The target is a Sphingomonas protein containing a Cro/C1-type helix-turn-helix DNA-binding domain, and the sequence used here may be just one domain of it. The binding site is mostly helical, with a few loop residues, and mixes hydrophobic side chains with charged ones.

Target sequence: MTAPLRPLPRLKQLAREINVTVPTLARVIGRSETYFRKRWNADTYLLDLPGEEIETLARFFGVPASELGG

The binder is a 118-residue nanobody that starts as: QVQLQESGGGLVQAGGSLRLSCAASGSISSDYIFGWYRQAPGKEREFVAAIFSDGRAFYADSVKGRFTISRDNAKNTVYLQMNSLKPEDTAVYYCAVTLRRYYSGLYWGQGTQVTVSS

Structure prediction before any mutation:
């Protein structure tokens, strides 16, 4: 039995490791800071983004999209 | 295996400019991203800039407007033009490349020292 997937905590860990900011990540996925910050601040382990945005973040961090719920 | 070699670092006075280069050799897929990161003594590594294979570039807020990332796909080389340098930009600068989605992580170069004196 593997541990449950926690895409939002994982994304936050990746961002902390290279000190990349929410405004920068919003630009990476082509969305407003308000849109992305709503997801960033959600009280959930899930990352509520469309698949293509998850893929773009995964490529930016160099990890498989599955780590981010893709 | 991929090898990364940074060059172009050095000592410069505040307000000056430097151009960093990073050449990648070895097996590189066509779908990869170059990035520049930096680490000052006693501080965590931080994102500086990245450029996707399609040419889209992204910058940390602290360097936006002063630094420009570019790539030469024929040479598998990424550049960082650093203008209006500040003492706060002093750090070892690393280039990195993402190679595969399923394999951990970024491949990193050895770094090049940039020192900005006031």
């Amino acid at each position: 039995m593997t541990a449950p997937l926690r895409p939002l905590p994982r994304l936050k860990q990746l961002a902390r490791e290279i000190n990349v900011t929410v405004p920068t990540l919003a630009r990476v996925i082509g969305r407003s800071e308000t849109y992305f910050r709503k997801r960033w601040n959600a009280d959930t382990y899930l990352l509520d983004l469309p698949g293509e945005e998850i893929e773009t973040l995964a490529r930016f961090f160099g990890v498989p999209a599955s780590e981010l719920g893709g | 295996q991929v090898q990364l070699q940074e060059s172009g670092g050095g000592l410069v006075q505040a307000g000056g400019s430097l151009r960093l280069s990073c050449a990648a050799s070895g097996s590189i897929s066509s779908d990869y991203i170059f990035g520049w990161y930096r680490q000052a003594p006693g501080k965590e590594r931080e994102f500086v800039a990245a450029i996707f294979s399609d040419g889209r570039a992204f910058y940390a807020d602290s360097v936006k407007g002063r630094f420009t990332i570019s790539r030469d796909n024929a040479k598998n080389t990424v550049y960082l033009q650093m203008n209006s340098l500040k003492p706060e930009d002093t750090a070892v600068y690393y280039c990195a490349v993402t190679l595969r989605r399923y394999y951990s992580g970024l491949y990193w170069g050895q770094g090049t020292q940039v020192t900005v004196s006031s």

Residues are numbered sequentially along each chain, without an antibody numbering scheme. Nothing here has been measured; every structure and outcome is a prediction.

In the starting model, the nanobody's framework meets target Ile18, Asn19 and Arg27, while its three binding loops, CDR1 to CDR3, reach target residues including Val28, Arg59, Phe60 and Gly62. Each round makes substitutions in the baseline, the best design so far, and is compared with it.

After T98I and Y102S, does predicted binding go down? Yes, sharply. In the baseline's CDR3, Thr98 rests against target Gly62, while Tyr102 has no lasting contact. The variant has no reliable binding pose. Isoleucine may be too bulky so close to the target's backbone, but either substitution could be responsible.

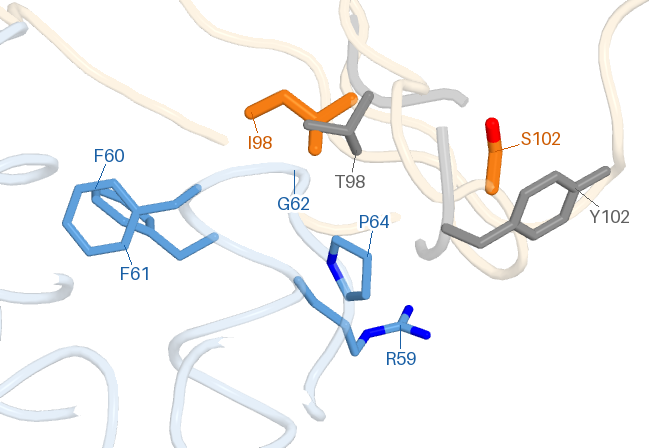
T98I and Y102S laid onto the earlier pose, with old side chains in gray, new ones in orange, and target Arg59 to Gly62 and Pro64 in blue. Here and below, any dashes link polar atoms that lie close in one sampled model; the discussion ignores those that don't recur across predictions.

Is the nanobody predicted to bind better with R101F and S104N? No, about the same. In CDR3, Phe101 grazes target Pro64 where the arginine had no steady partner, and Asn104 gives up the serine's faint touch on target Gly62. Only marginal contacts change, and the baseline stays.

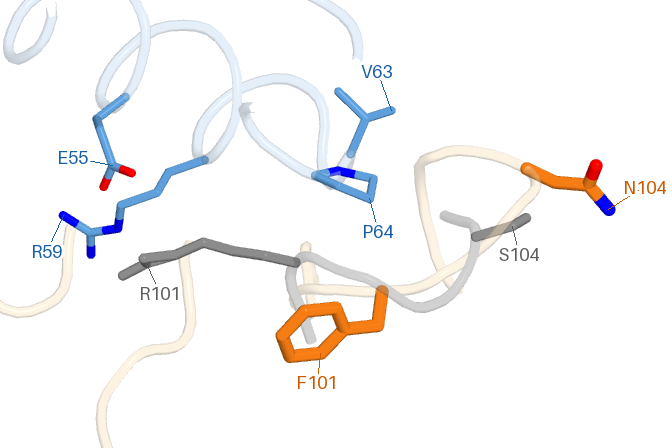
R101F and S104N near target Glu55, Arg59, Val63 and Pro64.

Is I33F something I'd regret ordering? Probably; predicted binding gets far worse. Ile33 in CDR1 lies against target Arg59, and with phenylalanine there the nanobody cannot be placed with confidence. The rigid ring likely needs more room than this spot offers.

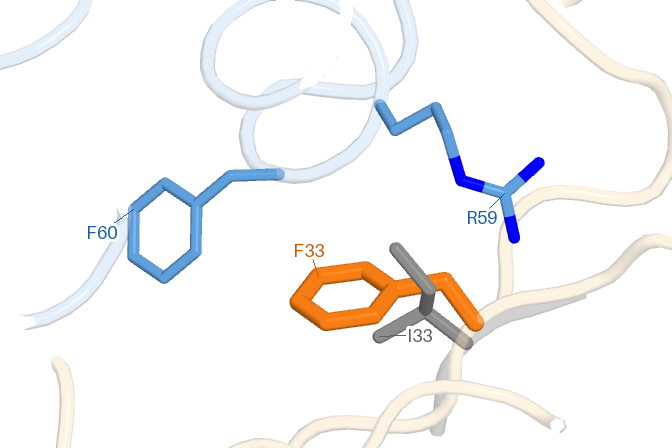
I33F beside target Arg59 and Phe60.

Does modelled binding drop after F58R? Yes, a long way. Phe58 in CDR2 sits against target Arg27 and Val28, and the variant finds no convincing pose. Arginine removes an aromatic surface and brings positive charge near the target's arginine, and both could hurt.

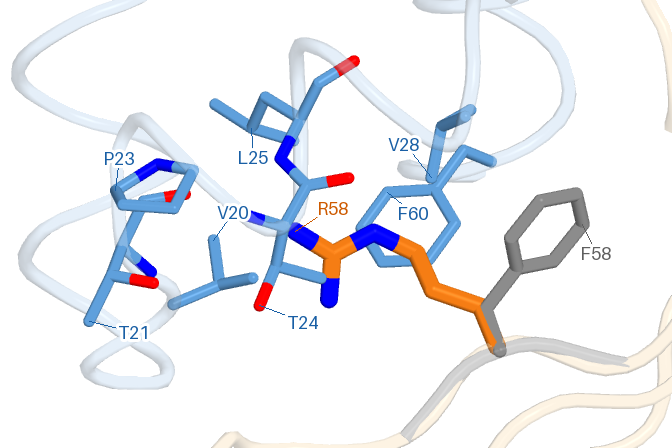
F58R laid onto the earlier pose, with target residues including Thr24, Val28 and Phe60.

Does predicted binding improve with F58L? No, it is far worse. Leucine keeps this CDR2 position hydrophobic, yet the fit against target Arg27 and Val28 again gives way to an uncertain pose. This suggests that the ring's size or flat shape matters.

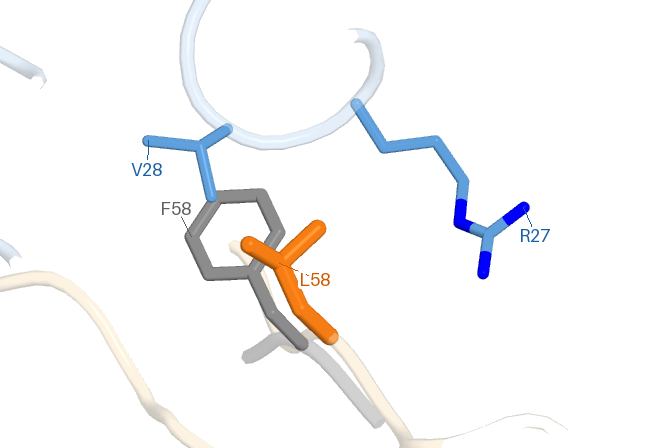
F58L beside target Arg27 and Val28.

Would I regret ordering F52K with L106D? Probably; expected binding falls steeply. Phe52 in CDR2 nestles against target Thr56 and Phe60, and Leu106 in CDR3 brushes target Phe61. No dependable pose remains, plausibly because both substitutions put charges beside aromatic rings, which poorly replace the water a charge must shed.

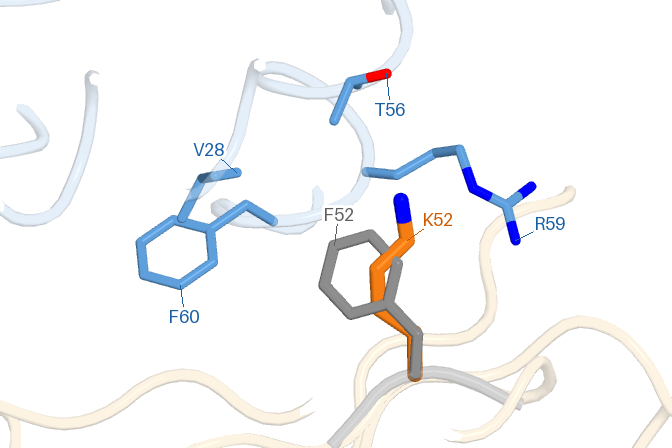
F52K laid onto the earlier pose, with target Val28, Thr56, Arg59 and Phe60.

With F58L and S104I together, does computed binding go down? Yes, by a wide margin. The baseline's Phe58 leans on target Arg27 and Val28 and its Ser104 skims target Gly62, whereas the variant has no clear pose. F58L is damaging alone, and isoleucine in CDR3 does not rescue it.

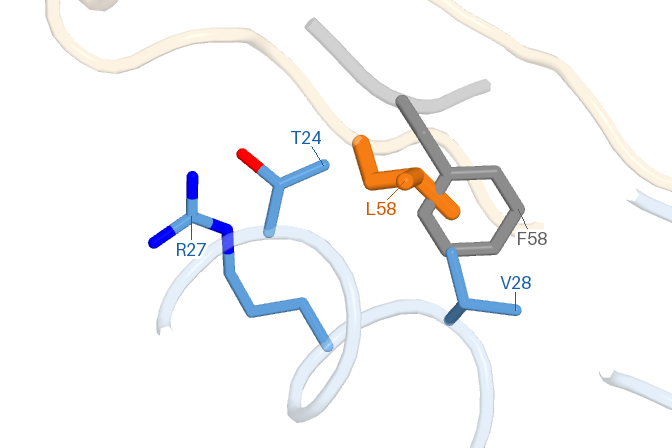
F58L with target Thr24, Arg27 and Val28.

Is the nanobody expected to bind better with F52Y and R56N? No, much worse. In CDR2, tyrosine adds a hydroxyl to the ring that meets target Thr56 and Phe60, while asparagine replaces an arginine that only just reaches target Val28. The pose becomes unreliable. The hydroxyl may fit poorly, though the two effects cannot be separated.

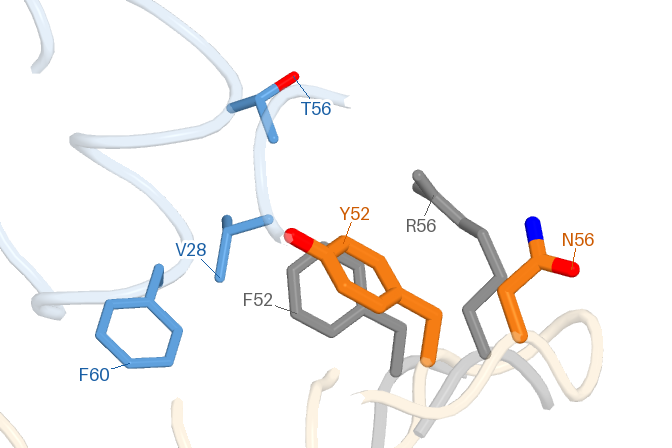
F52Y and R56N near target Val28, Thr56 and Phe60.

Is D31E with R101Y an order I'd regret? Not really; predicted binding is about unchanged. Glu31 in CDR1 keeps the aspartate's salt bridge to target Arg59, so either acid seems to serve. Position 101 in CDR3 still has no steady partner, and framework Phe47 loses its packing against target Ile18. Neither substitution is kept.

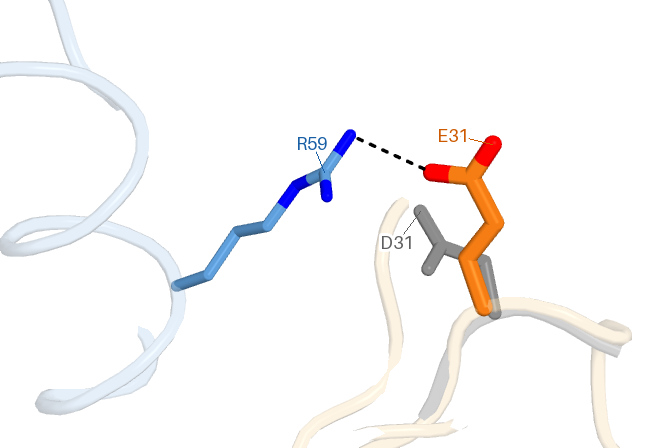
D31E beside target Arg59.

After F52H and R56E, does predicted binding fall? Yes, it falls. In CDR2, His52 trades the old packing on target Thr56 and Phe60 for contact with target Arg59, including a hydrogen bond to its backbone. Binder position 56 goes from grazing target Val28 to a salt bridge with that same arginine.

The pose shifts and gains some contacts elsewhere, but binder Asp31 and Ile33 let go of target Arg59, and binder Phe47 loses its backbone hydrogen bond with target Ile18. Apparently, attractive new contacts need not repay the ones they displace.

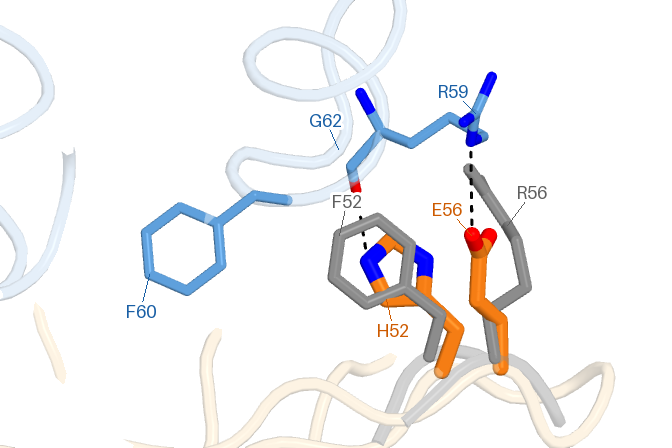
F52H and R56E with the old binder laid onto the new pose, near target Arg59, Phe60 and Gly62.

Is modelled binding better with R56P and F58R? No, far worse. These CDR2 residues both touch target Val28 in the baseline, Arg56 only lightly, and the variant has no trustworthy pose. Proline restricts the backbone, but F58R alone already produces a loss of this kind.

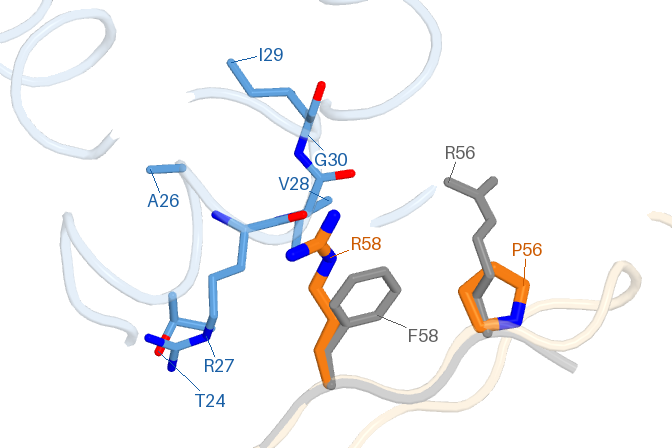
R56P and F58R laid onto the earlier pose, with target residues including Thr24, Arg27 and Val28.

Would I regret ordering R100Y and S104P? No, they improve predicted binding, and both enter the baseline. In CDR3, Tyr100 lies against target Arg59, where the old arginine had no stable contact. Pro104 replaces a faint touch on target Gly62 with packing against target Val63 and Pro64.

Packing loosens between binder Phe47 and target Ile18, and between binder Thr98 and target Gly62. The surface covered by the two new rings seems to outweigh that, although neither can be credited alone.

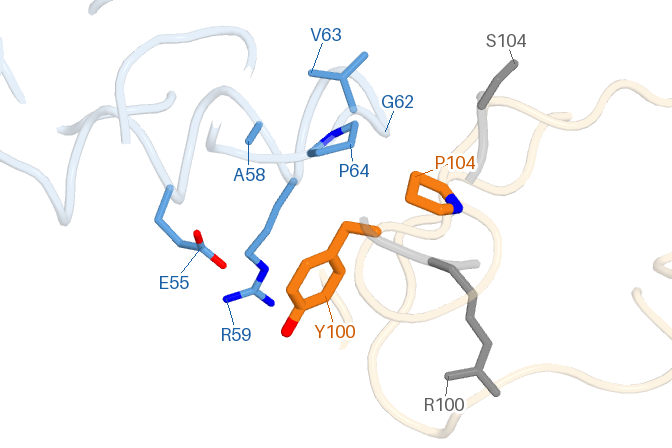
R100Y and S104P with target residues including Arg59, Val63 and Pro64.

Does computed binding go down after L106M? No, it goes up, and the substitution is kept. Leu106 in CDR3 now grazes only target Ile18, while methionine lightly touches target Phe61 as well. Its longer, flexible chain may span that hydrophobic gap better. The gain comes even though binder Arg101 moves near the like charge of target Arg59.

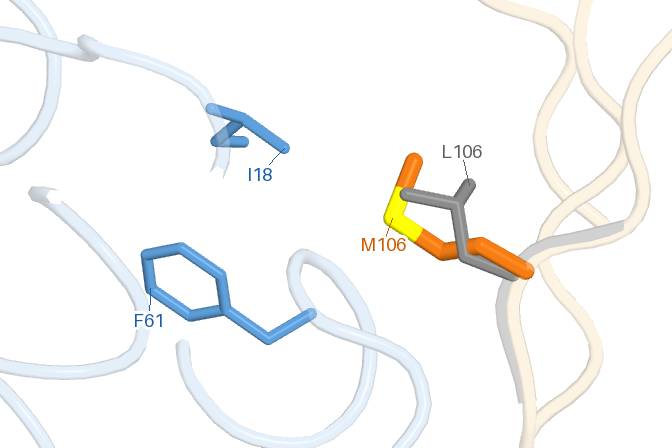
L106M with target Ile18 and Phe61.

Is the nanobody predicted to bind better with Y59H and T98F? No, much worse. Tyr59 in CDR2 hydrogen-bonds through its backbone to target Thr24 and Arg27, and Thr98 in CDR3 lightly touches target Arg59 through Gly62. The variant settles into no clear pose. Crowding at position 98 would fit the T98I round, but neither round isolates it.

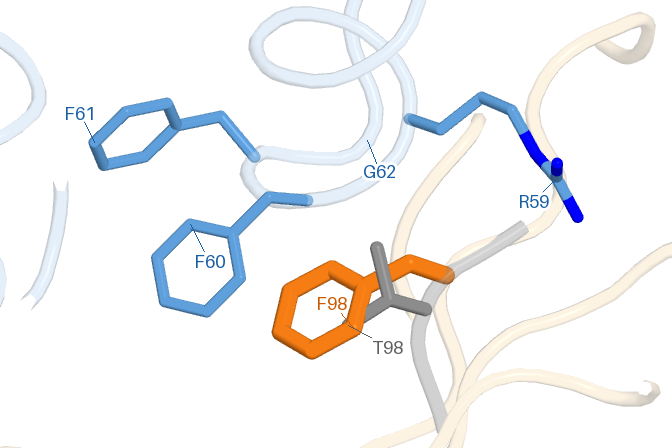
T98F beside target Arg59, Phe60, Phe61 and Gly62.

Are L99M and Y100F substitutions I'd regret ordering? Not really; expected binding holds level, and the baseline stays. In CDR3, Met99 skims target Gly62 as leucine did, and Phe100 keeps the tyrosine's packing on target Glu55, Ala58 and Arg59. Binder Pro104 loses its packing on target Pro64. At position 100, the ring appears to matter more than the hydroxyl.

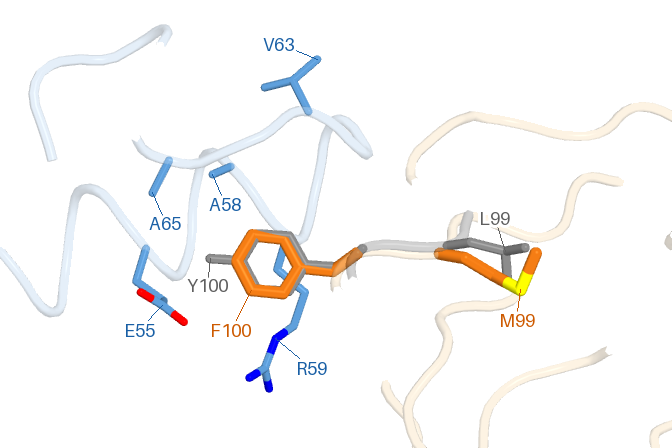
L99M and Y100F with target residues including Glu55, Ala58, Arg59 and Val63.

After I33T and L99M, does predicted binding drop? No, it rises, and both join the baseline. Thr33 in CDR1 touches target Arg59 more lightly than isoleucine did, and Met99 in CDR3 brushes target Val63 as well as Gly62. Binder Ala50 gains packing on target Phe60, and binder Phe52 on target Arg59, though binder Arg56 also nears that positive charge.

The smaller threonine may let CDR2 settle closer. L99M brings no gain alongside Y100F, which points toward I33T without isolating it.

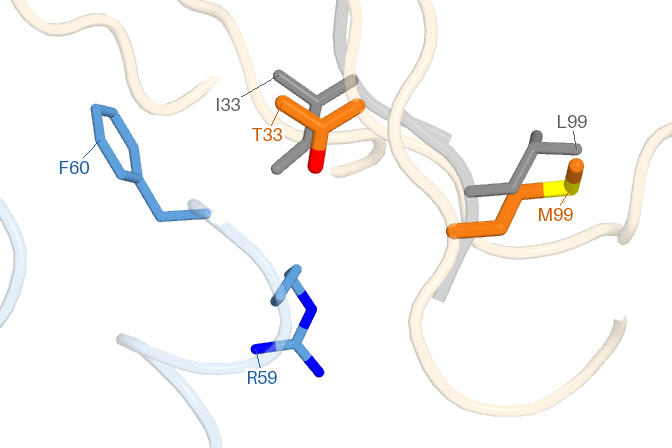
I33T and L99M with target Arg59 and Phe60.

Does modelled binding improve with G105I? No, it worsens, so glycine stays. Gly105 in CDR3 forms a backbone-to-backbone hydrogen bond with target Gly62, while isoleucine makes no lasting contact. Despite some new packing elsewhere, binder Thr98 also loses its hydrogen bond to the backbone of target Arg59 and its packing on target Phe61. Glycine probably permits a loop shape that a branched residue resists.

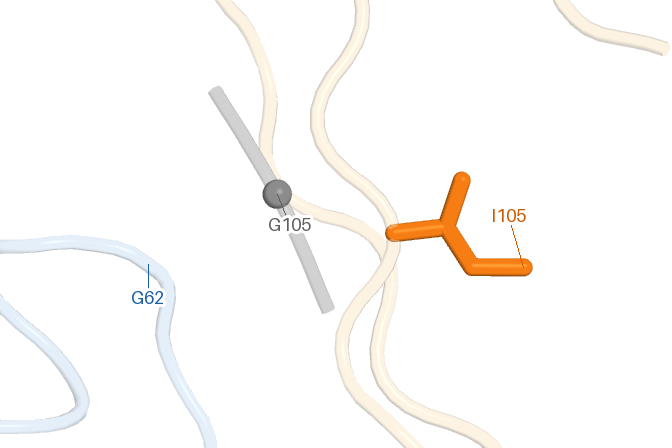
G105I beside target Gly62.

The best design overall carries I33T, L99M, R100Y, S104P and L106M. It is predicted to bind far better than the start, with a confidently modelled interface.

Final sequence: QVQLQESGGGLVQAGGSLRLSCAASGSISSDYTFGWYRQAPGKEREFVAAIFSDGRAFYADSVKGRFTISRDNAKNTVYLQMNSLKPEDTAVYYCAVTMYRYYPGMYWGQGTQVTVSS

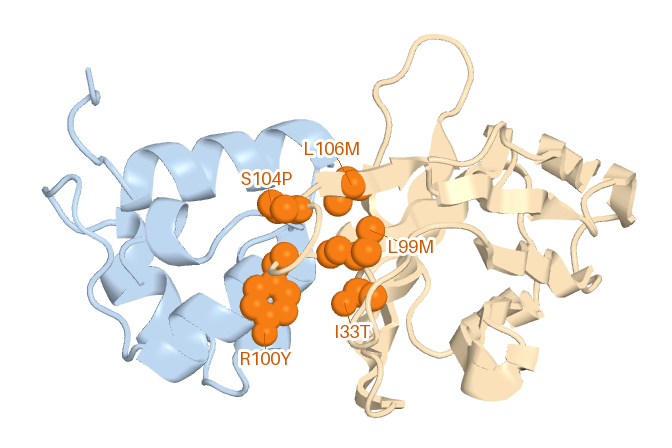
The whole final complex, with the target in pale blue, the binder in pale orange and side chains that differ from the start as orange spheres.

So what does this target want from a binder? The predictions favor an aromatic core, with binder Phe47 and Phe52 against target Phe60, and binder Phe58 against target Arg27 and Val28. Around it, binder acids at 31 and 61 pair with target Arg59 and Arg27, respectively. Framework Tyr37, Glu44 and Arg45 hold target Ile18 and Asn19, although no round varies the framework.

In CDR3, they favor an aromatic ring at 100 against target Glu55, Ala58 and Arg59, together with proline at 104 against target Val63 and Pro64. Glycine suits binder position 105, methionine suits 106, and the small threonine is favored at 33 (tested with Met99) and retained at 98.

The clearest things to avoid are a large ring at 33, losing the ring at 58 and a bulky residue at 105. Paired substitutions also argue, less directly, against polar replacements at 52, larger side chains at 98 and an acid at 106.